User: The target is a response regulator from Colwelliaceae, possibly just one domain: MTDIVNVFYVEDDKDEVELMSLYLNRYNLQPKIVLHIADTVDEAKQMFNLEKYSLALIDWNLPDGTGGDIALHIRNADSSFPIVFLSGLVTVSLVNEAKTYDPEAFLEKDYNKKFIEEIYAILKRDS

The starting binder is an antibody Fv: VH: QVQLVQSGAEVQKPGASVKVSCKASGYTSTYYYINWVRQATGQGLEWMGWMLLEKDKKGYAQKFQGRVTLTRNTSISTAYMELTSLRSEDTAVYYCATRTLVVGDDTTLFEYWGQGTLVTVSS VL: DIQLTQSPSSLSASVGDSVTITCRASQGIGELVAWYQQRPGKVPEVLIYAADNLYSGVPSRFSGSGSGTDFTLTISSLQPEDVATYYCQKFLLSPKTFGQGTRLEIK

This is the structural model for those sequences.
Amino acid sequence: MTDIVNVFYVEDDKDEVELMSLYLNRYNLQPKIVLHIADTVDEAKQMFNLEKYSLALIDWNLPDGTGGDIALHIRNADSSFPIVFLSGLVTVSLVNEAKTYDPEAFLEKDYNKKFIEEIYAILKRDS
Amino acid sequence: QVQLVQSGAEVQKPGASVKVSCKASGYTSTYYYINWVRQATGQGLEWMGWMLLEKDKKGYAQKFQGRVTLTRNTSISTAYMELTSLRSEDTAVYYCATRTLVVGDDTTLFEYWGQGTLVTVSS
Amino acid sequence: DIQLTQSPSSLSASVGDSVTITCRASQGIGELVAWYQQRPGKVPEVLIYAADNLYSGVPSRFSGSGSGTDFTLTISSLQPEDVATYYCQKFLLSPKTFGQGTRLEIK
Repeated sequence: MTDIVNVFYVEDDKDEVELMSLYLNRYNLQPKIVLHIADTVDEAKQMFNLEKYSLALIDWNLPDGTGGDIALHIRNADSSFPIVFLSGLVTVSLVNEAKTYDPEAFLEKDYNKKFIEEIYAILKRDS
Repeated sequence: QVQLVQSGAEVQKPGASVKVSCKASGYTSTYYYINWVRQATGQGLEWMGWMLLEKDKKGYAQKFQGRVTLTRNTSISTAYMELTSLRSEDTAVYYCATRTLVVGDDTTLFEYWGQGTLVTVSS
Repeated sequence: DIQLTQSPSSLSASVGDSVTITCRASQGIGELVAWYQQRPGKVPEVLIYAADNLYSGVPSRFSGSGSGTDFTLTISSLQPEDVATYYCQKFLLSPKTFGQGTRLEIK
């Protein structure tokens, strides 16, 4: 199947955006993911739309807050919307803090096939 | 299709500044990183920095930090590279280039180069 | 700073030959290398991204390989139009450093 799926992506680092975009296309997985990018908490709150996106990929560390601030915004609108948190380092402390937002996962950014396949597994599970 | 059209050739004296423009057209995504690359006559390619056309985000190669300034005018889809304190070794062809990202409606990876702008620094 | 060193600096080969150009990075860059062709008097054109992926429209006689610090560009069955300077580049991530180039000539 050659469907397109829209994914909300919050990331402020240019290199991380380029890596995510590259690796999402590298393995020819289906459906094709189209990223919609915000680079701050404030922009993310303005851009987020319950009807447009199938998944939110949210970097935990942002210049004006954390991924938790965005997740709270999303949870105020839809308690079940699929959220994946991303971080360069995942700790027990961060995972425990993130659990209050009921995310699908908290993933370490380790751009490889397994990382991408985990995102796709979540996407297909919630479709 | 994406096209990058650069401003015309420039002749400058040592110590002066030059500002090269790069007008983008034909793109459907809002996320294009404009890269600047120069090439002195008979020499290799040298990356100078990048700028996101849509937002005021940019980065510089360490060699050019402090002498290069990247700016943009989004209403006319144009990026600018300004190089100051020019020296004769800055004589080169300056290129802008972009690669599509798979962001928004772009699903194919392409790379586009401007035609180049010759900057000559001579007394 | 990362440095990319190409070998050889120049080479001369005959039509139909298979040629290989190498690129060594001063530190590991995974698979993030691009290869460019610059024909005399022309702007550079990308051939390969992510070490081994051909861009659309690039002839299949071009191929790339490598990971970590050591990368190769191979041209099988060399054609007259392949006369050019070839560059490797650290692809995608800053600093996007180029190798010094390899000039290819036809005997």

Where does it sit?

Reply: On the target's helical face from Lys14 to Arg26, reaching Ile37, Asp39 and Glu43. Every structure and binding verdict here comes from computation, not measurement. H: and L: mark heavy- and light-chain residues, numbered sequentially along each chain; unprefixed residues are the target's. The template is the best design so far.

User: What do you anticipate from H:D105P?

Reply: A large predicted decline, with no reliable pose. H:Asp105 has no steady target contact, so contacts don't explain it. Proline may distort CDR-H3.

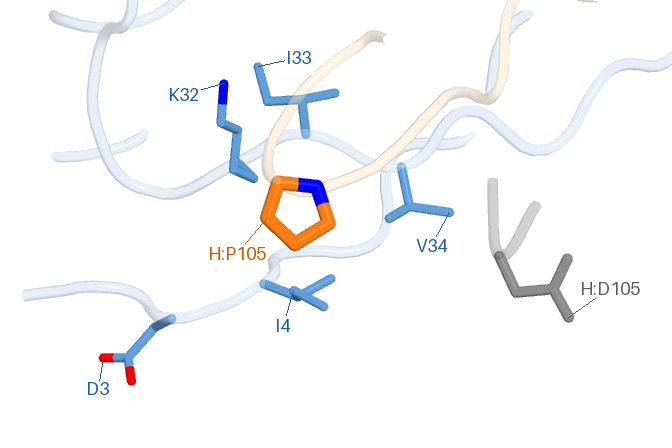
H:D105P overlaid on the template's pose, with the old side chain gray, the new orange, and target residues including Ile4, Lys32 and Val34 blue. Each close-up shows one of several predicted models, with close polar atoms joined by dashes; the discussion ignores those that don't recur across predictions.

User: Is H:L101D likely to make the binder stickier?

Reply: No, it is predicted to be far less sticky. H:Leu101 in CDR-H3 rests against Glu18, while the variant cannot be placed confidently. Aspartate probably trades that packing for charge repulsion.

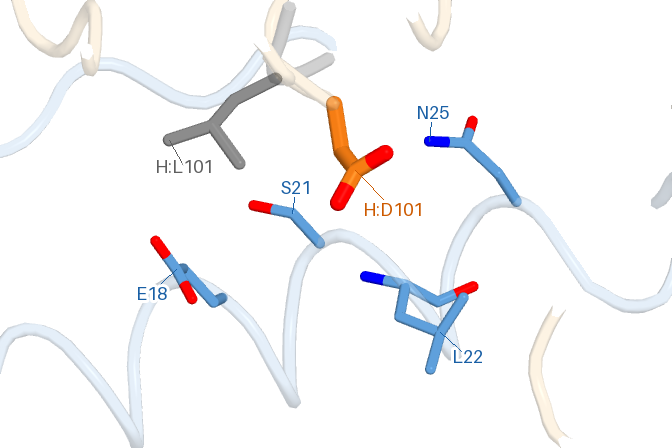
H:L101D with target Glu18, Ser21, Leu22 and Asn25.

User: Does H:K55Y with L:E31M bind more tightly or more loosely?

Reply: Far more loosely, as modelled. H:Lys55 forms salt bridges with Asp39 and Glu43; tyrosine only grazes Asp39. L:Met31 packs against Leu22, Tyr23 and Arg26 but lacks glutamate's Tyr23 hydrogen bond and Arg26 salt bridge. The pose shifts. Lost charge pairing is a plausible cause, though neither substitution is isolated.

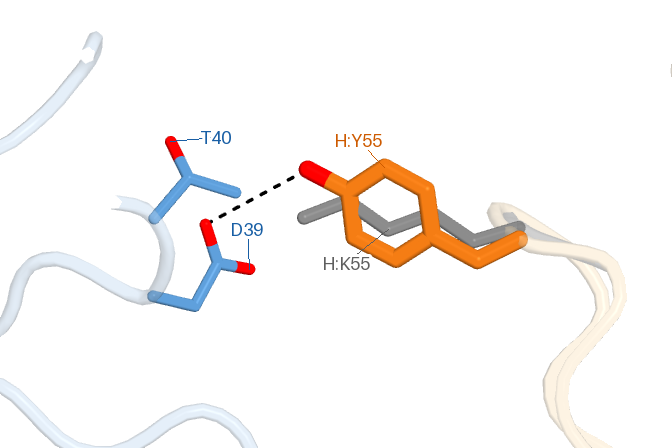
H:K55Y near target Asp39 and Thr40, with the old binder overlaid on the new pose.

User: True or false: H:Y33V weakens predicted binding.

Reply: False; the prediction improves, and this becomes the template. H:Tyr33 in CDR-H1 contacts Lys14 and Glu18, whereas valine keeps only Lys14. That lysine gains packing from H:Tyr31 and loses a hydrogen bond to the L:Leu92 backbone. A smaller nonpolar side chain may let it settle better.

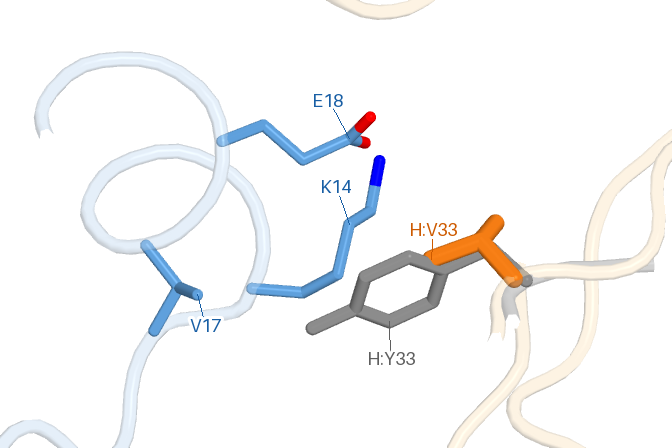
H:Y33V with target Lys14, Val17 and Glu18.

User: What would you expect from H:V33E?

Reply: A predicted decline. Glutamate replaces valine's packing on Lys14 with a salt bridge, but lies near the likewise negative Glu18. Packing elsewhere on Glu18, Leu22 and Asn25 disappears. Repulsion may outweigh the new bridge.

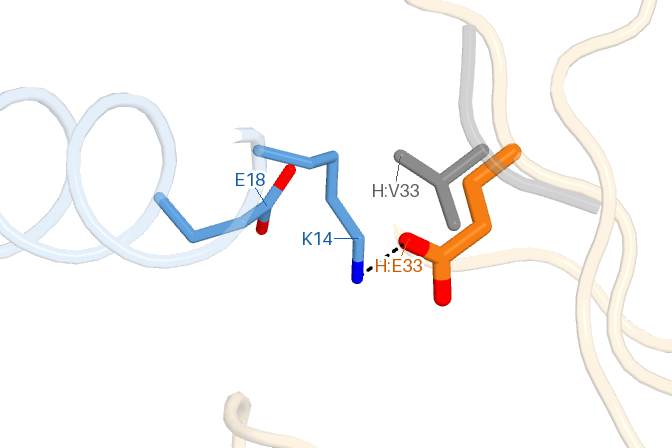
H:V33E with target Lys14 and Glu18.

User: Is H:Y31A with H:K55R likely to be stickier?

Reply: No, far less sticky by prediction, with no dependable pose. In the template, H:Tyr31 covers Lys14, Val17 and Ile37, and H:Lys55 pairs with Asp39 and Glu43. Alanine removes the ring, while arginine keeps the charge but changes shape. Either could be responsible.

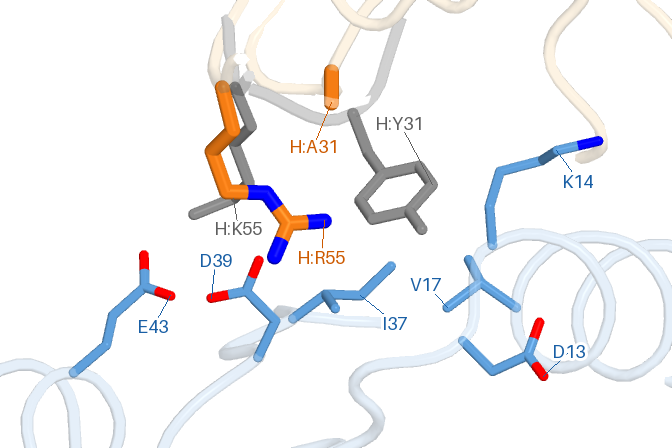
H:Y31A and H:K55R overlaid on the template's pose, near target Lys14, Val17, Ile37, Asp39 and Glu43.

User: Is H:L52I with H:T107W tighter or looser?

Reply: Looser, as computed. H:Ile52 packs against Lys14, which leucine only brushes. H:Trp107 lies against Asn25 and Lys32 but loses threonine's backbone hydrogen bond to Lys32. H:Leu101 and H:Leu109 also lose packing, so the bulky ring may unsettle CDR-H3, though its effect isn't isolated.

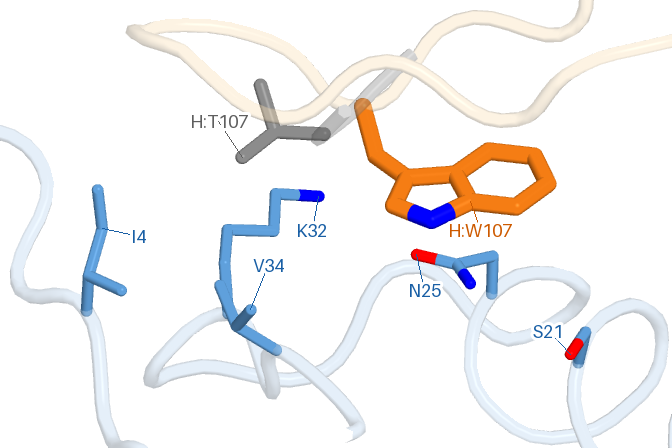
H:T107W with target Ile4, Asn25 and Lys32.

User: True or false: H:Y32L with H:F110G weakens predicted binding.

Reply: False; the prediction is about the same, and the template stays. Neither position steadily touches the target before or after. Elsewhere, H:Val102 gains contact with Lys32 while H:Leu109 leaves Asn25.

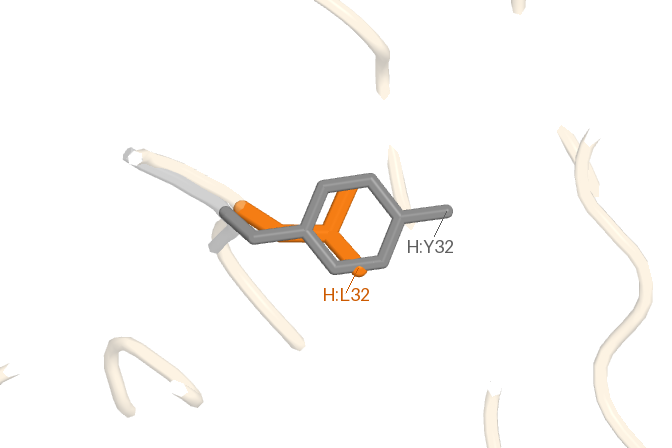
H:Y32L, with no target residue close enough to draw.

User: What do you anticipate from H:T30N, H:T108G and L:N53L together?

Reply: A predicted improvement, and all three enter the template. Neither threonine has a steady contact; now H:Asn30 skims Ile37 and Glu43, and H:Gly108 skims Lys32. L:Leu53 exchanges asparagine's hydrogen bond to Arg26 for packing, perhaps suiting arginine's hydrocarbon stem. H:Leu109 also reaches Leu22. No substitution earns the credit alone.

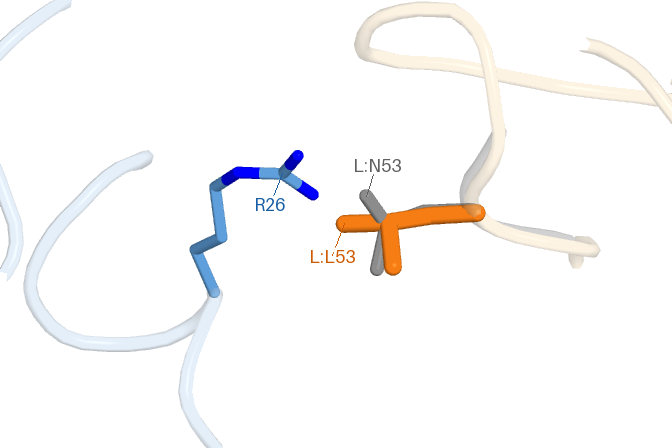
L:N53L with target Arg26.

User: Are H:T107M, L:D52K and L:L93Y likely to make it stickier?

Reply: No, the expectation is less sticky. H:Met107 gives up threonine's Ile4 packing and backbone bond to Lys32. L:Lys52 reverses a charge and loses the Arg26 salt bridge. L:Tyr93 adds hydrogen bonds to Asp15 and Glu16 but drops leucine's Leu19 contact. CDR-H3 also loses backbone bonds to Ser21 and Leu35. Together, the losses seem to dominate.

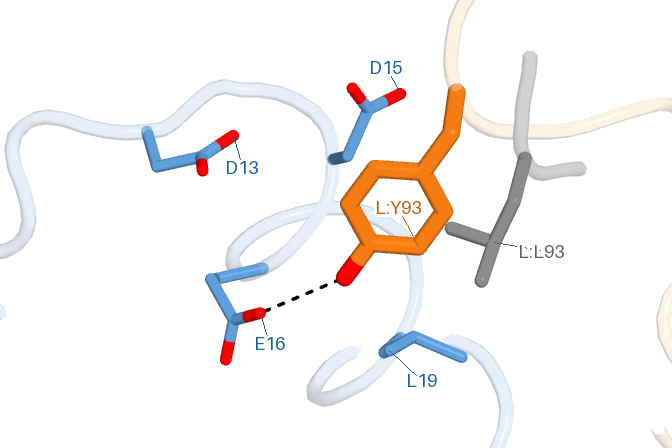
L:L93Y with target Asp15, Glu16 and Leu19.

User: With H:E54G, H:T107P and L:Y55Q, is binding tighter or looser?

Reply: Looser, by prediction. Of these positions, only H:107 steadily contacts the target. Proline rests on Lys32 without threonine's backbone bond or Ile4 contact. H:Val102 loses its Ser21 bond, and H:Leu109 leaves Leu22 and Asn25. Proline's rigidity may reshape the loop, but the other substitutions could contribute.

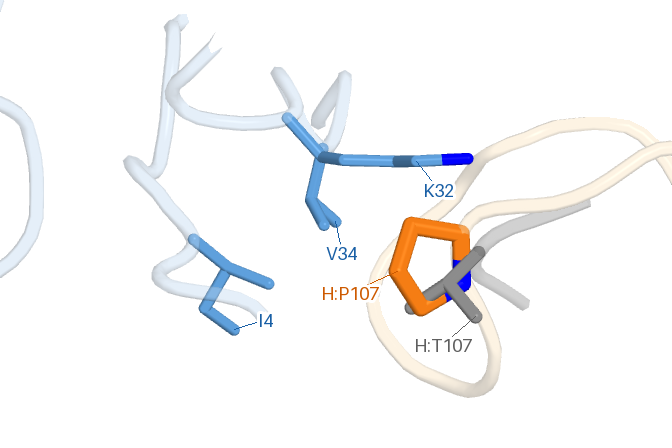
H:T107P with target Ile4, Lys32 and Val34.

User: True or false: H:L109E weakens predicted binding.

Reply: False; it is expected to bind about as well, and the template stands. Leucine packs against Leu22 and Asn25, while glutamate merely brushes Ser21 and Leu22. That packing seems dispensable, or is offset by H:Val102 reaching Lys32.

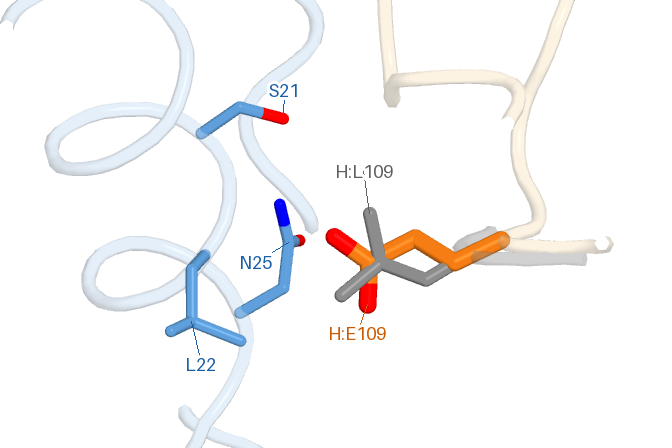
H:L109E with target Ser21, Leu22 and Asn25.

User: What would you expect from H:V102N?

Reply: Essentially no predicted change, so valine stays. Asparagine keeps the backbone pairing with Leu35 and adds a hydrogen bond to Asn25, but stops packing on Ser21. Elsewhere, gains at Ser21, Leu22 and Arg26 appear to balance losses at Glu18, Leu35 and Lys32.

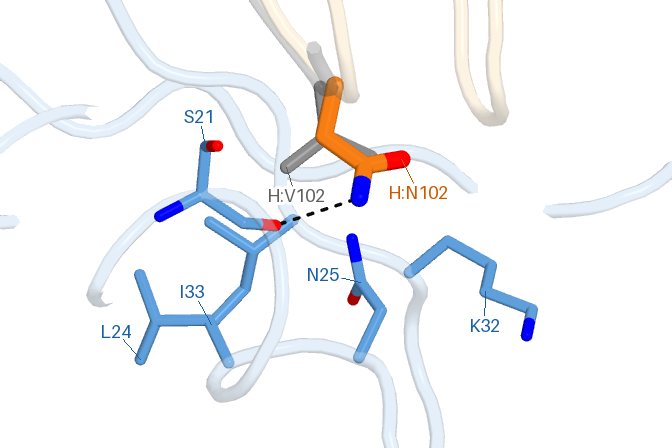
H:V102N with target Ser21, Leu24 and Asn25.

User: Is L:L92S with L:L93V likely to be stickier?

Reply: Yes, predicted stickier, and both join the template. L:Leu92 presses on Glu18, Leu19 and Leu22, whereas serine only grazes Lys14, Asp15, Glu18 and Leu19. L:Val93 retains leucine's contacts with Asp15 and Leu19, and L:Ser94 gains a backbone hydrogen bond to Asp15. The smaller pair may seat CDR-L3 better on this charged patch.

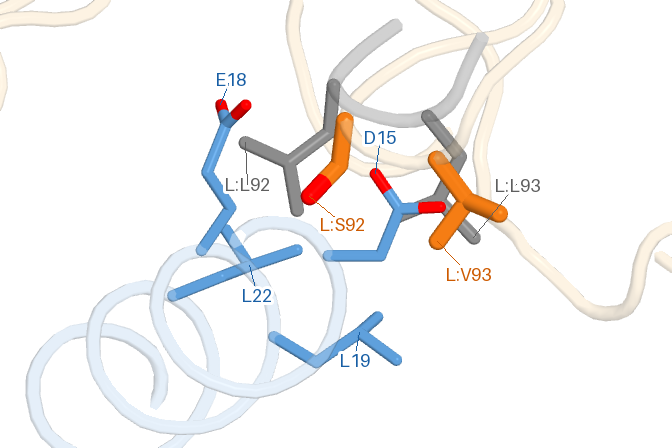
L:L92S and L:L93V with target Asp15, Glu18, Leu19 and Leu22.

User: Does H:W50E with H:L101F bind more tightly or more loosely?

Reply: More loosely, as modelled. H:Glu50 keeps tryptophan's Lys14 contact and adds a salt bridge, but sits near the acidic Asp15 and Glu18. H:Phe101 covers Ser21, Leu22 and Asn25 instead of leucine's Glu18 and Ser21, and H:Val102 loses its backbone bonds to Ser21 and Leu35. Repulsion, crowding or both may be responsible.

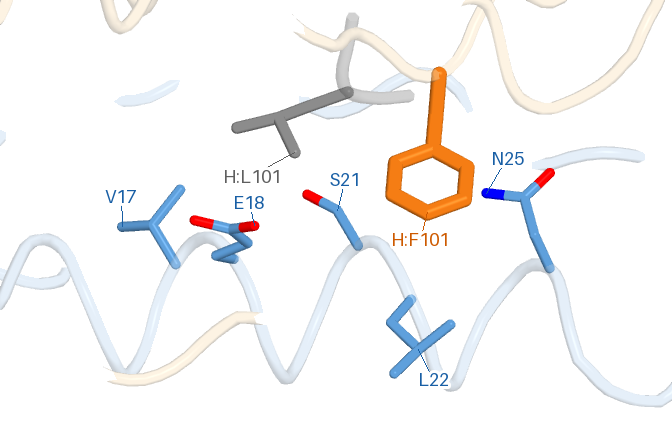
H:L101F with target Glu18, Ser21, Leu22 and Asn25.

User: Which design is best overall?

Reply: The one carrying H:T30N, H:Y33V, H:T108G, L:N53L, L:L92S and L:L93V. It has a confidently modelled interface and is predicted to bind far better than the start: VH: QVQLVQSGAEVQKPGASVKVSCKASGYTSNYYVINWVRQATGQGLEWMGWMLLEKDKKGYAQKFQGRVTLTRNTSISTAYMELTSLRSEDTAVYYCATRTLVVGDDTGLFEYWGQGTLVTVSS VL: DIQLTQSPSSLSASVGDSVTITCRASQGIGELVAWYQQRPGKVPEVLIYAADLLYSGVPSRFSGSGSGTDFTLTISSLQPEDVATYYCQKFSVSPKTFGQGTRLEIK

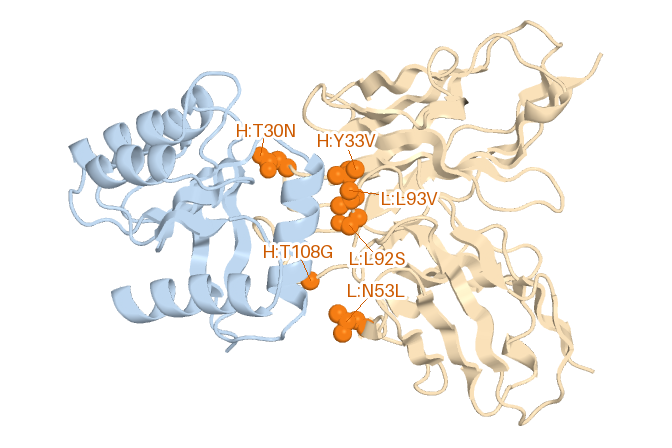
The final complex, with the target pale blue, the binder pale orange and side chains that differ from the start as orange spheres.

User: What does this target want from a binder?

Reply: The predictions favor matched charges: H:Lys55 and H:Lys57 at the Asp39 patch, H:Arg99 and L:Lys96 at Glu18, and L:Glu31 and L:Asp52 at Arg26. They favor a CDR-H3 whose backbone pairs with the target's strand at Leu35, through H:Val102 and H:Gly104, with a medium-sized nonpolar residue at H:101.

Aromatic packing comes from H:Tyr31 on Val17 and Ile37, H:Trp50 on Lys14, and L:Tyr49 and L:Phe91 on Leu22. A compact nonpolar residue at H:33 is the only isolated gain. Smaller side chains at L:92 and L:93, and leucine at L:53, are favored as parts of combinations.

The predictions discourage acids beside Lys14 or Glu18, breaking existing salt bridges, and proline at H:105. Keeping H:Thr107 looks prudent, since every variant replacing it fares worse, although each carries other substitutions. H:32, H:102, H:109 and H:110 tolerate the changes tried, without predicted gain.